# Fitting a minibinder to a universal stress protein

How can a small protein grip a surface crowded with carboxylates? On this universal stress protein from an unclassified Natronomonas, aspartates and glutamates surround scattered nonpolar patches. A binder must negotiate both, and burying a charged group costs hydration unless it finds a partner.

Target sequence: MQYDSVLIATDGSEQATDAASHACDLARRHDATLHAVFAMDTENPDLGDAVETDAIRAELEEHGETALEAVAEVAAAHDVELETTLLEGEPFDAVLTYVEENDVSVIVVGRRGRSENLRVLLGSTADSILRHSSVPVFVCPRTPG

Starting binder, 82 residues: GPSSNNLYIFAAKDADGDRLLAVIRINERTGETTTRLYDKNGRLTDATAEYTVDDDDHIDATFYDDDGDEIFSATAAPYRAR

Predicted structure:
């Protein structure tokens, strides 16, 4: 199986950064481009009316840029070609749309915990990606710390 | 890990019932923080914050105006894409 492109979705967490290392290793082995995306969750109900302000959008954009810079540092350390993109909207839908539009070959996600409940283990976005992806999805174990 | 950066978002109300947006950013490696409070018109204020973070990265924060009076207190989990 040859992967021409690998995607990692990051939220800036340590778990996402650990998964980025695995994604970089996979991309390097296949001479693939790494796609790193951050989805600005503008439909998150926890944000309430604040989602409609320029302020919250700017804060999410700044956070996403920081998260993508963390992946860029990992990619540079692995000599992997990287494309970064900020996405907007429902996270799993935005990620899967990107995968389809950019002919992404494989998705890499990290684990958040050790629960038998998949949503607790992965978070709701990664769980939805696993259920709806048309391409292979690699779930990376947590790095013990 | 070396690159963790937590964002905490607070939607609160002032004494007049007007909505406020506040954020705290914490770089886990350096301990560096950023605190911002936006007023009802979306303008950045001179507010400051004091906070504690637990082992699950949940935050308990209190925001103060430039006179040192409490504006609000709240708890939050780190922002994550759902």
């Amino acid at each position: 199986m040859q992967y021409d492109s690998v995607l990692i979705a990051t939220d800036g967490s340590e778990q996402a950064t650990d998964a980025a290392s695995h994604a970089c290793d996979l991309a390097r082995r296949h001479d693939a481009t790494l796609h790193a995306v951050f989805a600005m969750d503008t439909e998150n109900p926890d944000l309430g009316d604040a989602v409609e302000t320029d302020a919250i959008r700017a804060e999410l954009e700044e956070h996403g840029e920081t998260a993508l810079e963390a992946v860029a540092e990992v990619a540079a350390a692995h000599d992997v070609e990287l494309e970064t993109t900020l996405l907007e909207g429902e996270p799993f839908d935005a990620v899967l749309t990107y995968v389809e539009e950019n002919d992404v070959s494989v998705i890499v996600v990290g684990r958040r915990g050790r629960s038998e409940n998949l949503r607790v283990l992965l978070g709701s976005t990664a769980d939805s990606i696993l259920r709806h992806s048309s391409v292979p999805v690699f779930v990376c174990p947590r790095t013990p710390g | 890990g070396p690159s963790s950066n937590n964002l905490y978002i607070f939607a609160a109300k002032d004494a007049d019932g007007d909505r406020l947006l506040a954020v705290i950013r914490i770089n886990e490696r350096t301990g560096e923080t950023t605190t911002r409070l936006y007023d009802k018109n979306g303008r950045l204020t001179d507010a400051t914050a004091e906070y504690t973070v637990d082992d699950d990265d949940h935050i308990d924060a209190t925001f103060y105006d430039d006179d040192g009076d409490e504006i609000f207190s709240a708890t939050a989990a780190p922002y994550r894409a759902r």

All structures and binding effects were computed with a model, not measured. Each trial was compared with the baseline, the best design up to that point.

## Trial 1: L7→N

L7→N was computed to be strongly unfavorable. Leucine, on the binder's first strand, had rested against the target's helical H63. With asparagine, no reliable pose emerged, suggesting that a short polar amide could not replace that nonpolar contact.

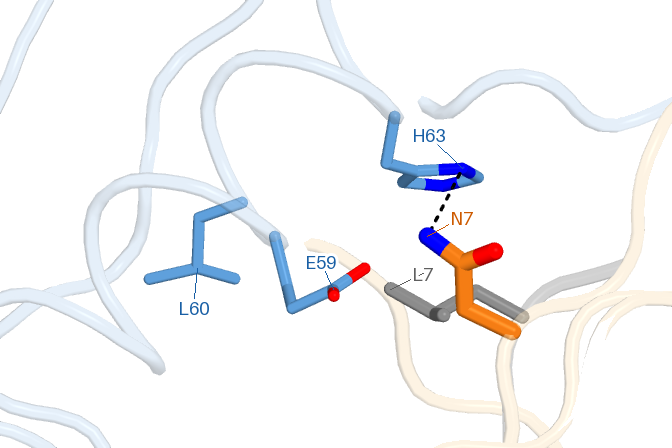
L7→N near target E59, L60 and H63, with the old side chain gray, the new one orange and target residues blue. These views use one predicted model apiece and draw its polar contacts as dashes; the text counts only contacts that most of the models share.

## Trial 2: R25→D

R25→D scored below the baseline. Arginine, on the second strand, had formed salt bridges with target E59 and E62. Aspartate held no lasting contact and was probably repelled by those glutamates. Binder R82 also lost its salt bridges.

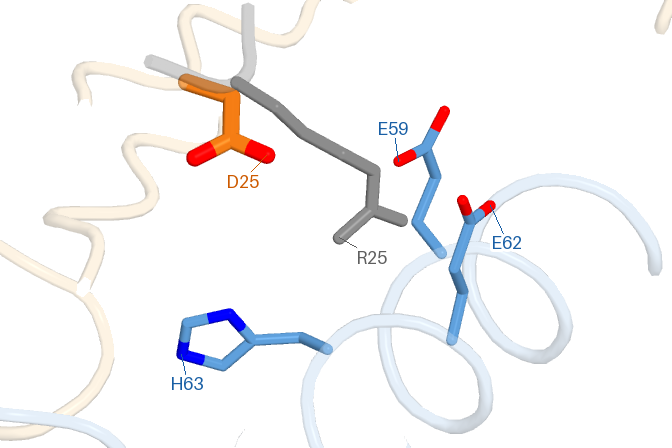
R25→D near target E59, E62 and H63.

## Trial 3: L7→V

The calculation strongly disfavored L7→V. Valine still touched target H63, but the binder's distant tail lost contacts with target N44, E90 and P91. The shorter, β-branched side chain may have seated the binder differently, although the local contact left the large penalty unexplained.

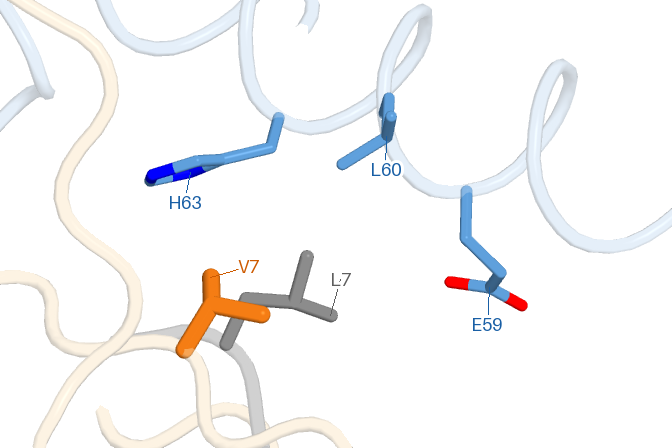
L7→V near target E59, L60 and H63.

## Trial 4: A81→M

A81→M scored above the baseline and was carried forward. In the binder's C-terminal tail, alanine had touched only target P91. Methionine also reached target A9, D11 and T125, and its backbone hydrogen-bonded to D11. Filling this space apparently outweighed the polar contacts lost by binder Y79, R80 and R82.

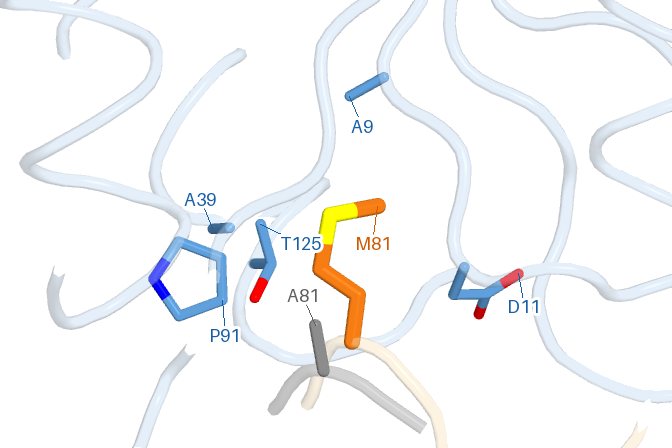
A81→M among target A9, D11, A39, P91 and T125.

## Trial 5: V23→H

V23→H was expected to give a much weaker binder. Valine, on the second strand, had lain against target E59, whereas the variant could not be placed with confidence. The larger, polar ring may have crowded a close fit between strand and helix.

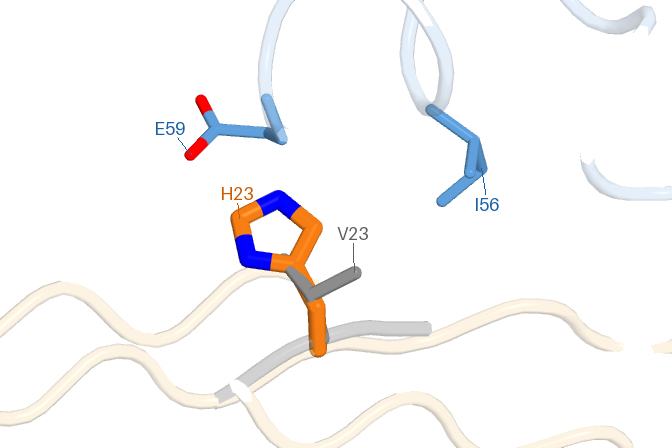
V23→H near target I56 and E59.

## Trial 6: S4→I

The calculation favored S4→I, which joined the baseline. Serine, in the N-terminal loop, had only grazed target G12 and E14. Isoleucine settled against E14 and T17, while binder P2 gained contacts with target T17, A70 and E73. Added nonpolar surface plausibly anchored this end, despite contacts lost by binder N5 and R25.

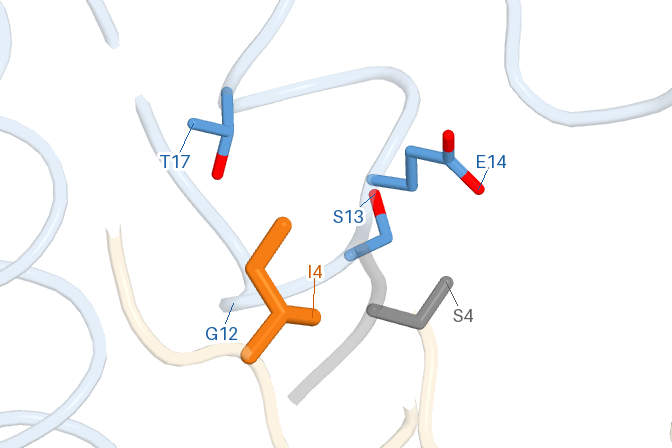
S4→I beside target G12, S13, E14 and T17.

## Trial 7: R25→V

R25→V scored level with the baseline and was not kept. Valine gave up the salt bridges to target E59 and E62 without replacing them. The earlier aspartate penalty therefore probably reflected added negative charge more than the loss of arginine.

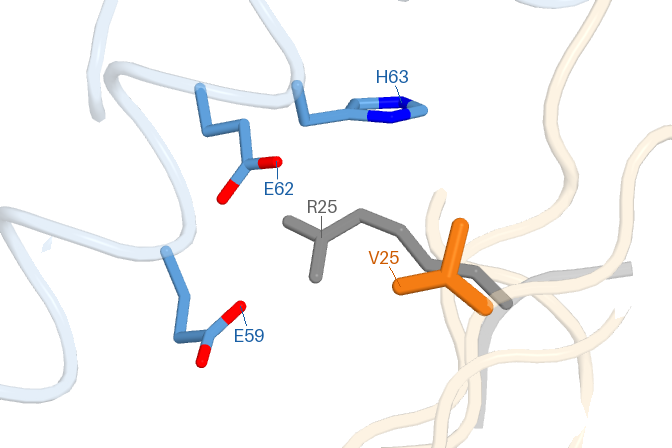
R25→V near target E59, E62 and H63.

## Trial 8: L7→M

L7→M was computed to be roughly neutral, so leucine stayed. Methionine preserved the contact with target H63. Set beside asparagine and valine, this suggested that the position needed both nonpolar character and sufficient reach.

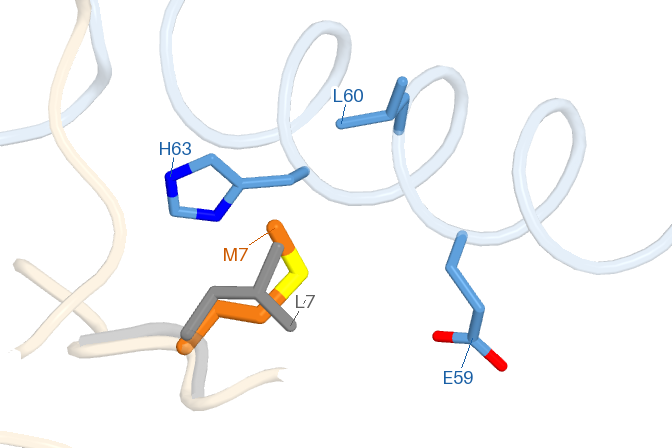
L7→M near target E59, L60 and H63.

## Trial 9: N5→Q, A11→S, E28→Q and D69→K

Together, N5→Q, A11→S, E28→Q and D69→K were computed to be favorable, and all entered the baseline. On the first strand, Q5 rested on target T66, which asparagine had only brushed. S11 hydrogen-bonded to the backbone of target D49, where alanine had merely skimmed nearby L47 and A50.

In the binder's loops, Q28 removed a negative charge near target E14, while position 69 made no stable contact before or after. A less negative binder should suit this acidic surface, but no single substitution could be credited.

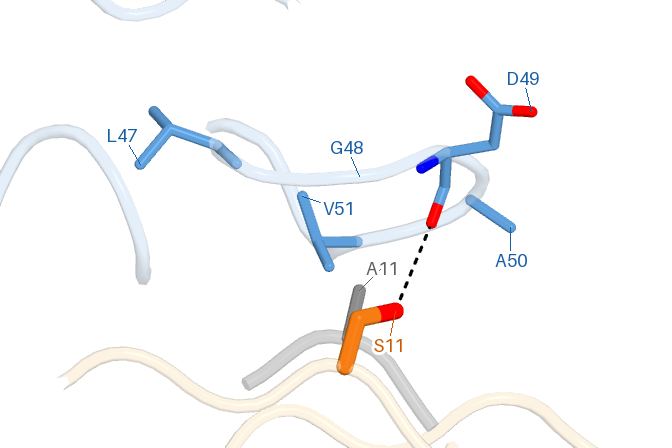
A11→S beside target L47, G48, D49, A50 and V51.

## Trial 10: R25→Y, R36→N, M81→Y and R82→S

The combination of R25→Y, R36→N, M81→Y and R82→S scored below the baseline. Binder Y25 and N36 hydrogen-bonded to target E59, replacing salt bridges to E59 and E62. Y81 added bonds to the backbone of target T10 and A39. S82 kept backbone bonds to target S124 and T125 but lost the salt bridges to D41 and E90. Removing so much positive charge may have outweighed the gains, though individual effects were not separable.

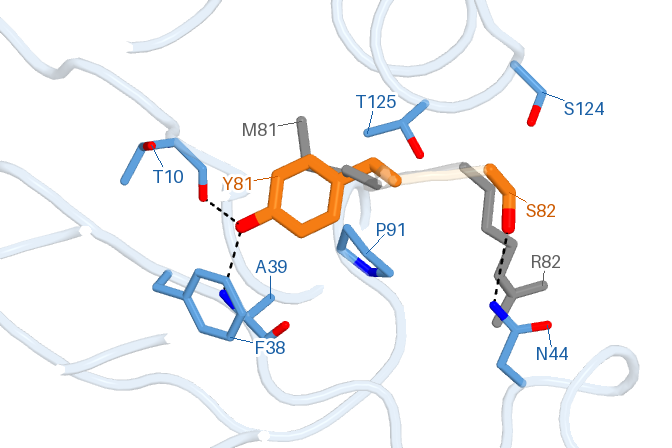
M81→Y and R82→S among target T10, F38, A39, N44, P91, S124 and T125.

## Trial 11: L7→G, R25→L, R36→M and Y79→P

L7→G, R25→L, R36→M and Y79→P were jointly computed to be highly unfavorable. No dependable pose remained. The substitutions removed the leucine against target H63, the arginines facing E59 and E62, and a tyrosine nestled among target F38, L47, L60 and H63. Given the earlier results at position 7, glycine alone might have sufficed, but it was not tested separately.

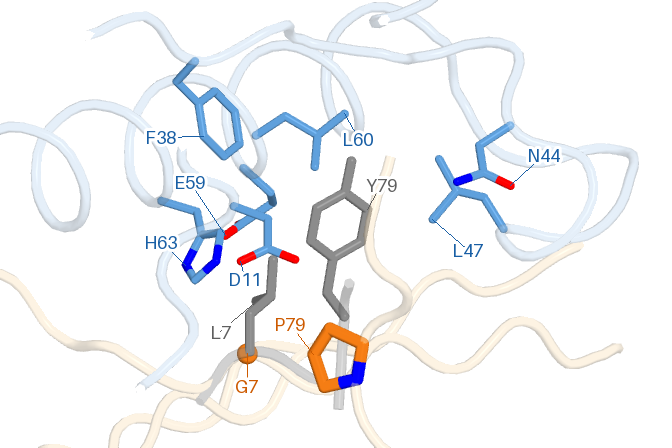
Y79→P and L7→G, laid onto the earlier design's pose, near target F38, L47, L60 and H63.

## Trial 12: R19→M

R19→M was neither favored nor disfavored, and arginine was retained. This second-strand position exchanged contact with target D49 for contact with A50. Positive charge seemed dispensable beside this target loop.

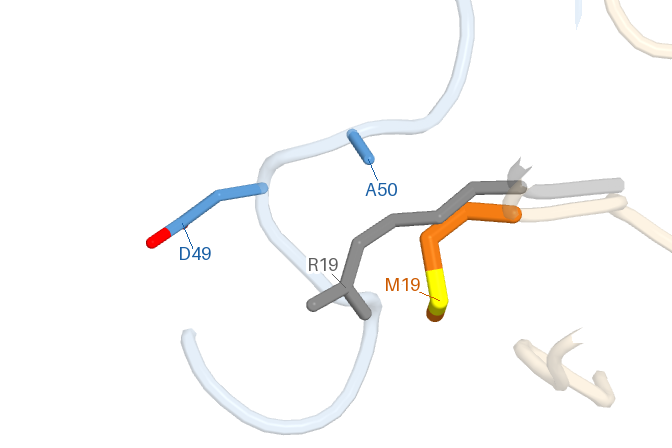
R19→M near target D49 and A50.

## Trial 13: R80→K

R80→K scored about the same as the baseline and was set aside. In the tail, arginine had leaned on target S13, while lysine only grazed D11, Q15, N44 and R112. The charge was conserved, and the S13 contact apparently mattered little.

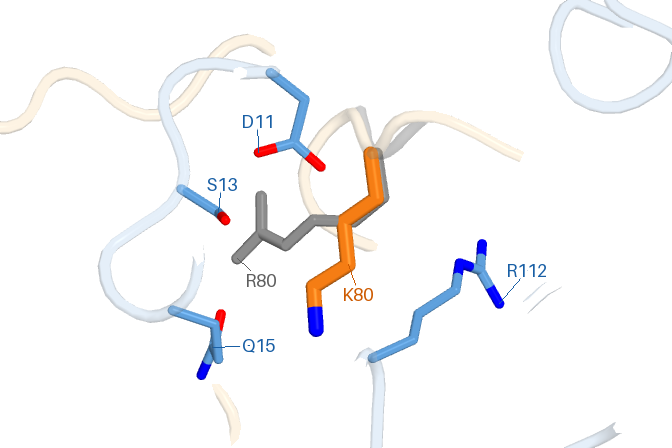
R80→K near target D11, S13, Q15 and R112.

## Trial 14: S11→P

Predicted binding was essentially unchanged by S11→P, so serine remained. Proline lost the hydrogen bond to the backbone of target D49 but met L47, and binder R19 bonded to that backbone instead. These changes may have offset each other.

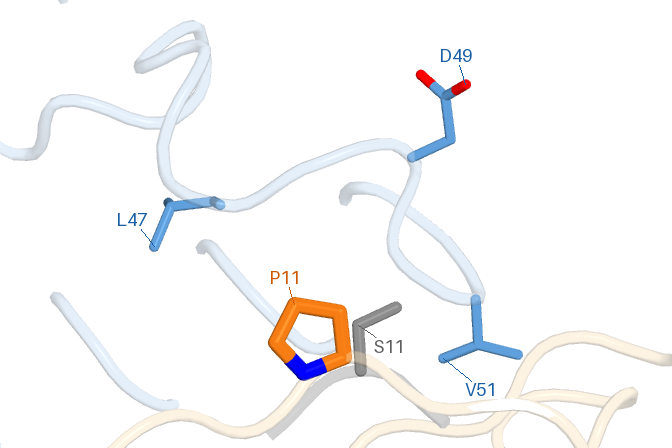
S11→P near target L47, D49 and V51.

## Trial 15: L21→Y

L21→Y was computed to make little difference and was not adopted. On the second strand, leucine had covered target A55 and I56. Tyrosine kept I56 and traded A55 for A50 and T53, suggesting room for a ring but no net reward.

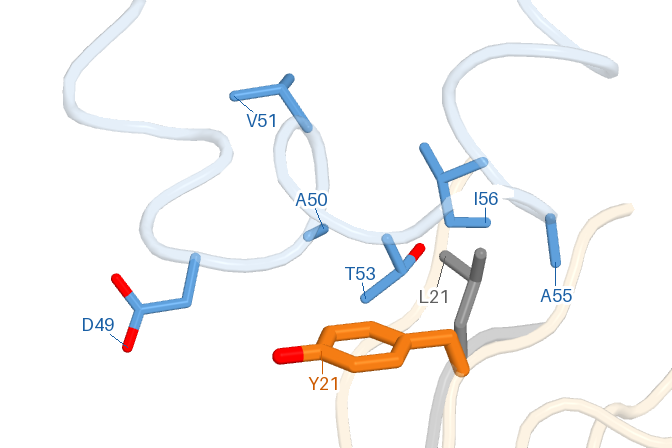
L21→Y near target A50, T53, A55 and I56.

## Trial 16: R19→Y, Y38→F, Y79→V and R82→Y

The variant with R19→Y, Y38→F, Y79→V and R82→Y scored far below the baseline. Its pose shifted. Binder Y19 lost touch with target D49, and F38 lacked the hydroxyl that had bonded to target E59. V79 barely reached target L60 and H63, leaving the tyrosine's nonpolar patch largely uncovered. Y82 moved to target D11, T125 and A126, abandoning the salt bridges to D41 and E90. Any of these losses could have contributed.

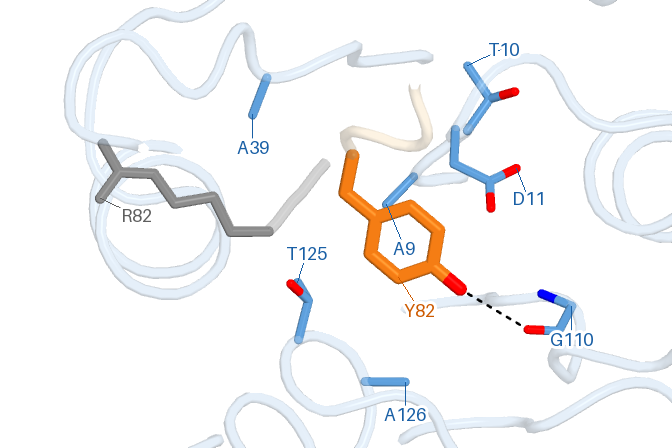
R82→Y near target D11, A39, G110, T125 and A126, with the old binder laid onto the new pose.

## Trial 17: L20→V

L20→V scored on a par with the baseline, which stood. Neither side chain made lasting contact with the target from this second-strand position, consistent with the neutral result.

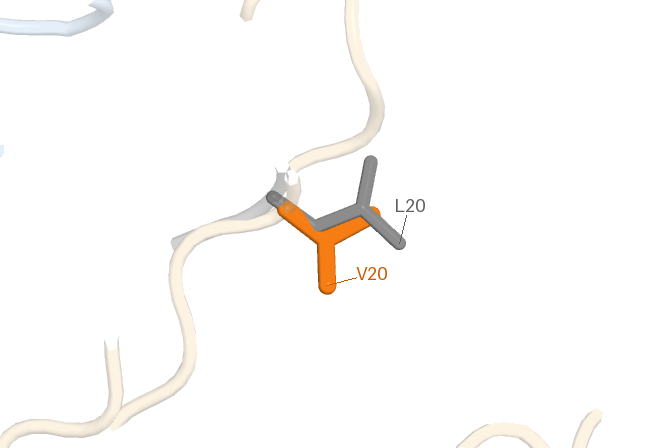
L20→V, with no target residue close enough to draw.

## Trial 18: S3→I, D18→N, D66→K and K69→N

Combined, S3→I, D18→N, D66→K and K69→N were computed to be about neutral and were not kept. Position 3 lost its backbone hydrogen bond to target E73, and isoleucine only skimmed T66 and A70. The other binder positions stayed out of steady contact. Making the binder less negative was thus no guarantee of improvement.

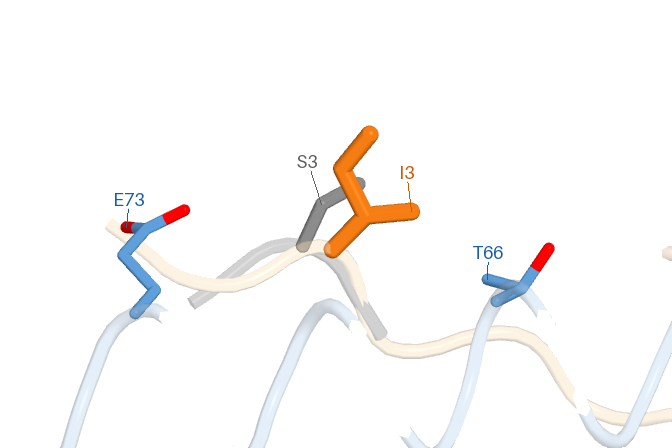
S3→I near target T66 and E73.

## The resulting design

The best design came from trial 9 and carried S4→I, N5→Q, A11→S, E28→Q, D69→K and A81→M. Its interface was confidently modelled, and it was expected to be a much stronger binder than the starting design.

Final sequence: GPSIQNLYIFSAKDADGDRLLAVIRINQRTGETTTRLYDKNGRLTDATAEYTVDDDDHIDATFYDDDGKEIFSATAAPYRMR

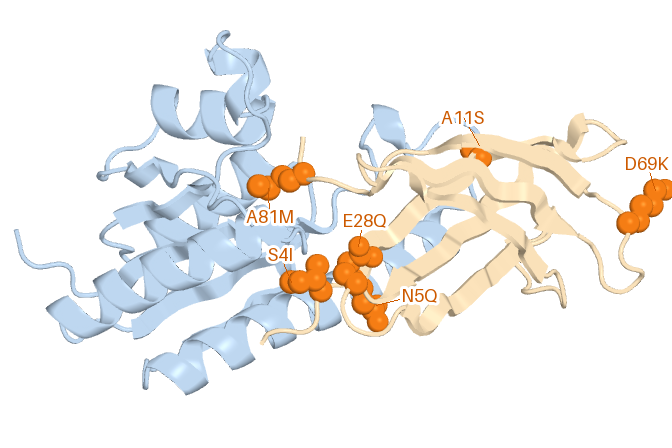
The final complex, with the target pale blue, the binder pale orange and side chains that differ from the start as orange spheres.

## What this target wants

The predictions favored nonpolar side chains of suitable size: isoleucine at binder position 4 against target T17, leucine or methionine at 7 against H63, and methionine at 81 between D11, P91 and T125. Compact valine was preferred to histidine at 23.

The modelled interface also rested on binder Y79 over the target's nonpolar patch, Y38 and R36 at E59, and R82 at D41 and E90. These were changed only in combinations, all disfavored, so retaining them was the cautious reading. Binder positions 11, 19, 20, 21 and 80 tolerated the alternatives tried.

The calculations argued against short side chains at 7 and against negative charge at 25, facing target E59 and E62, where neutral valine was acceptable. Overall, they favored filling nonpolar gaps while keeping the binder's carboxylates away from the target's own.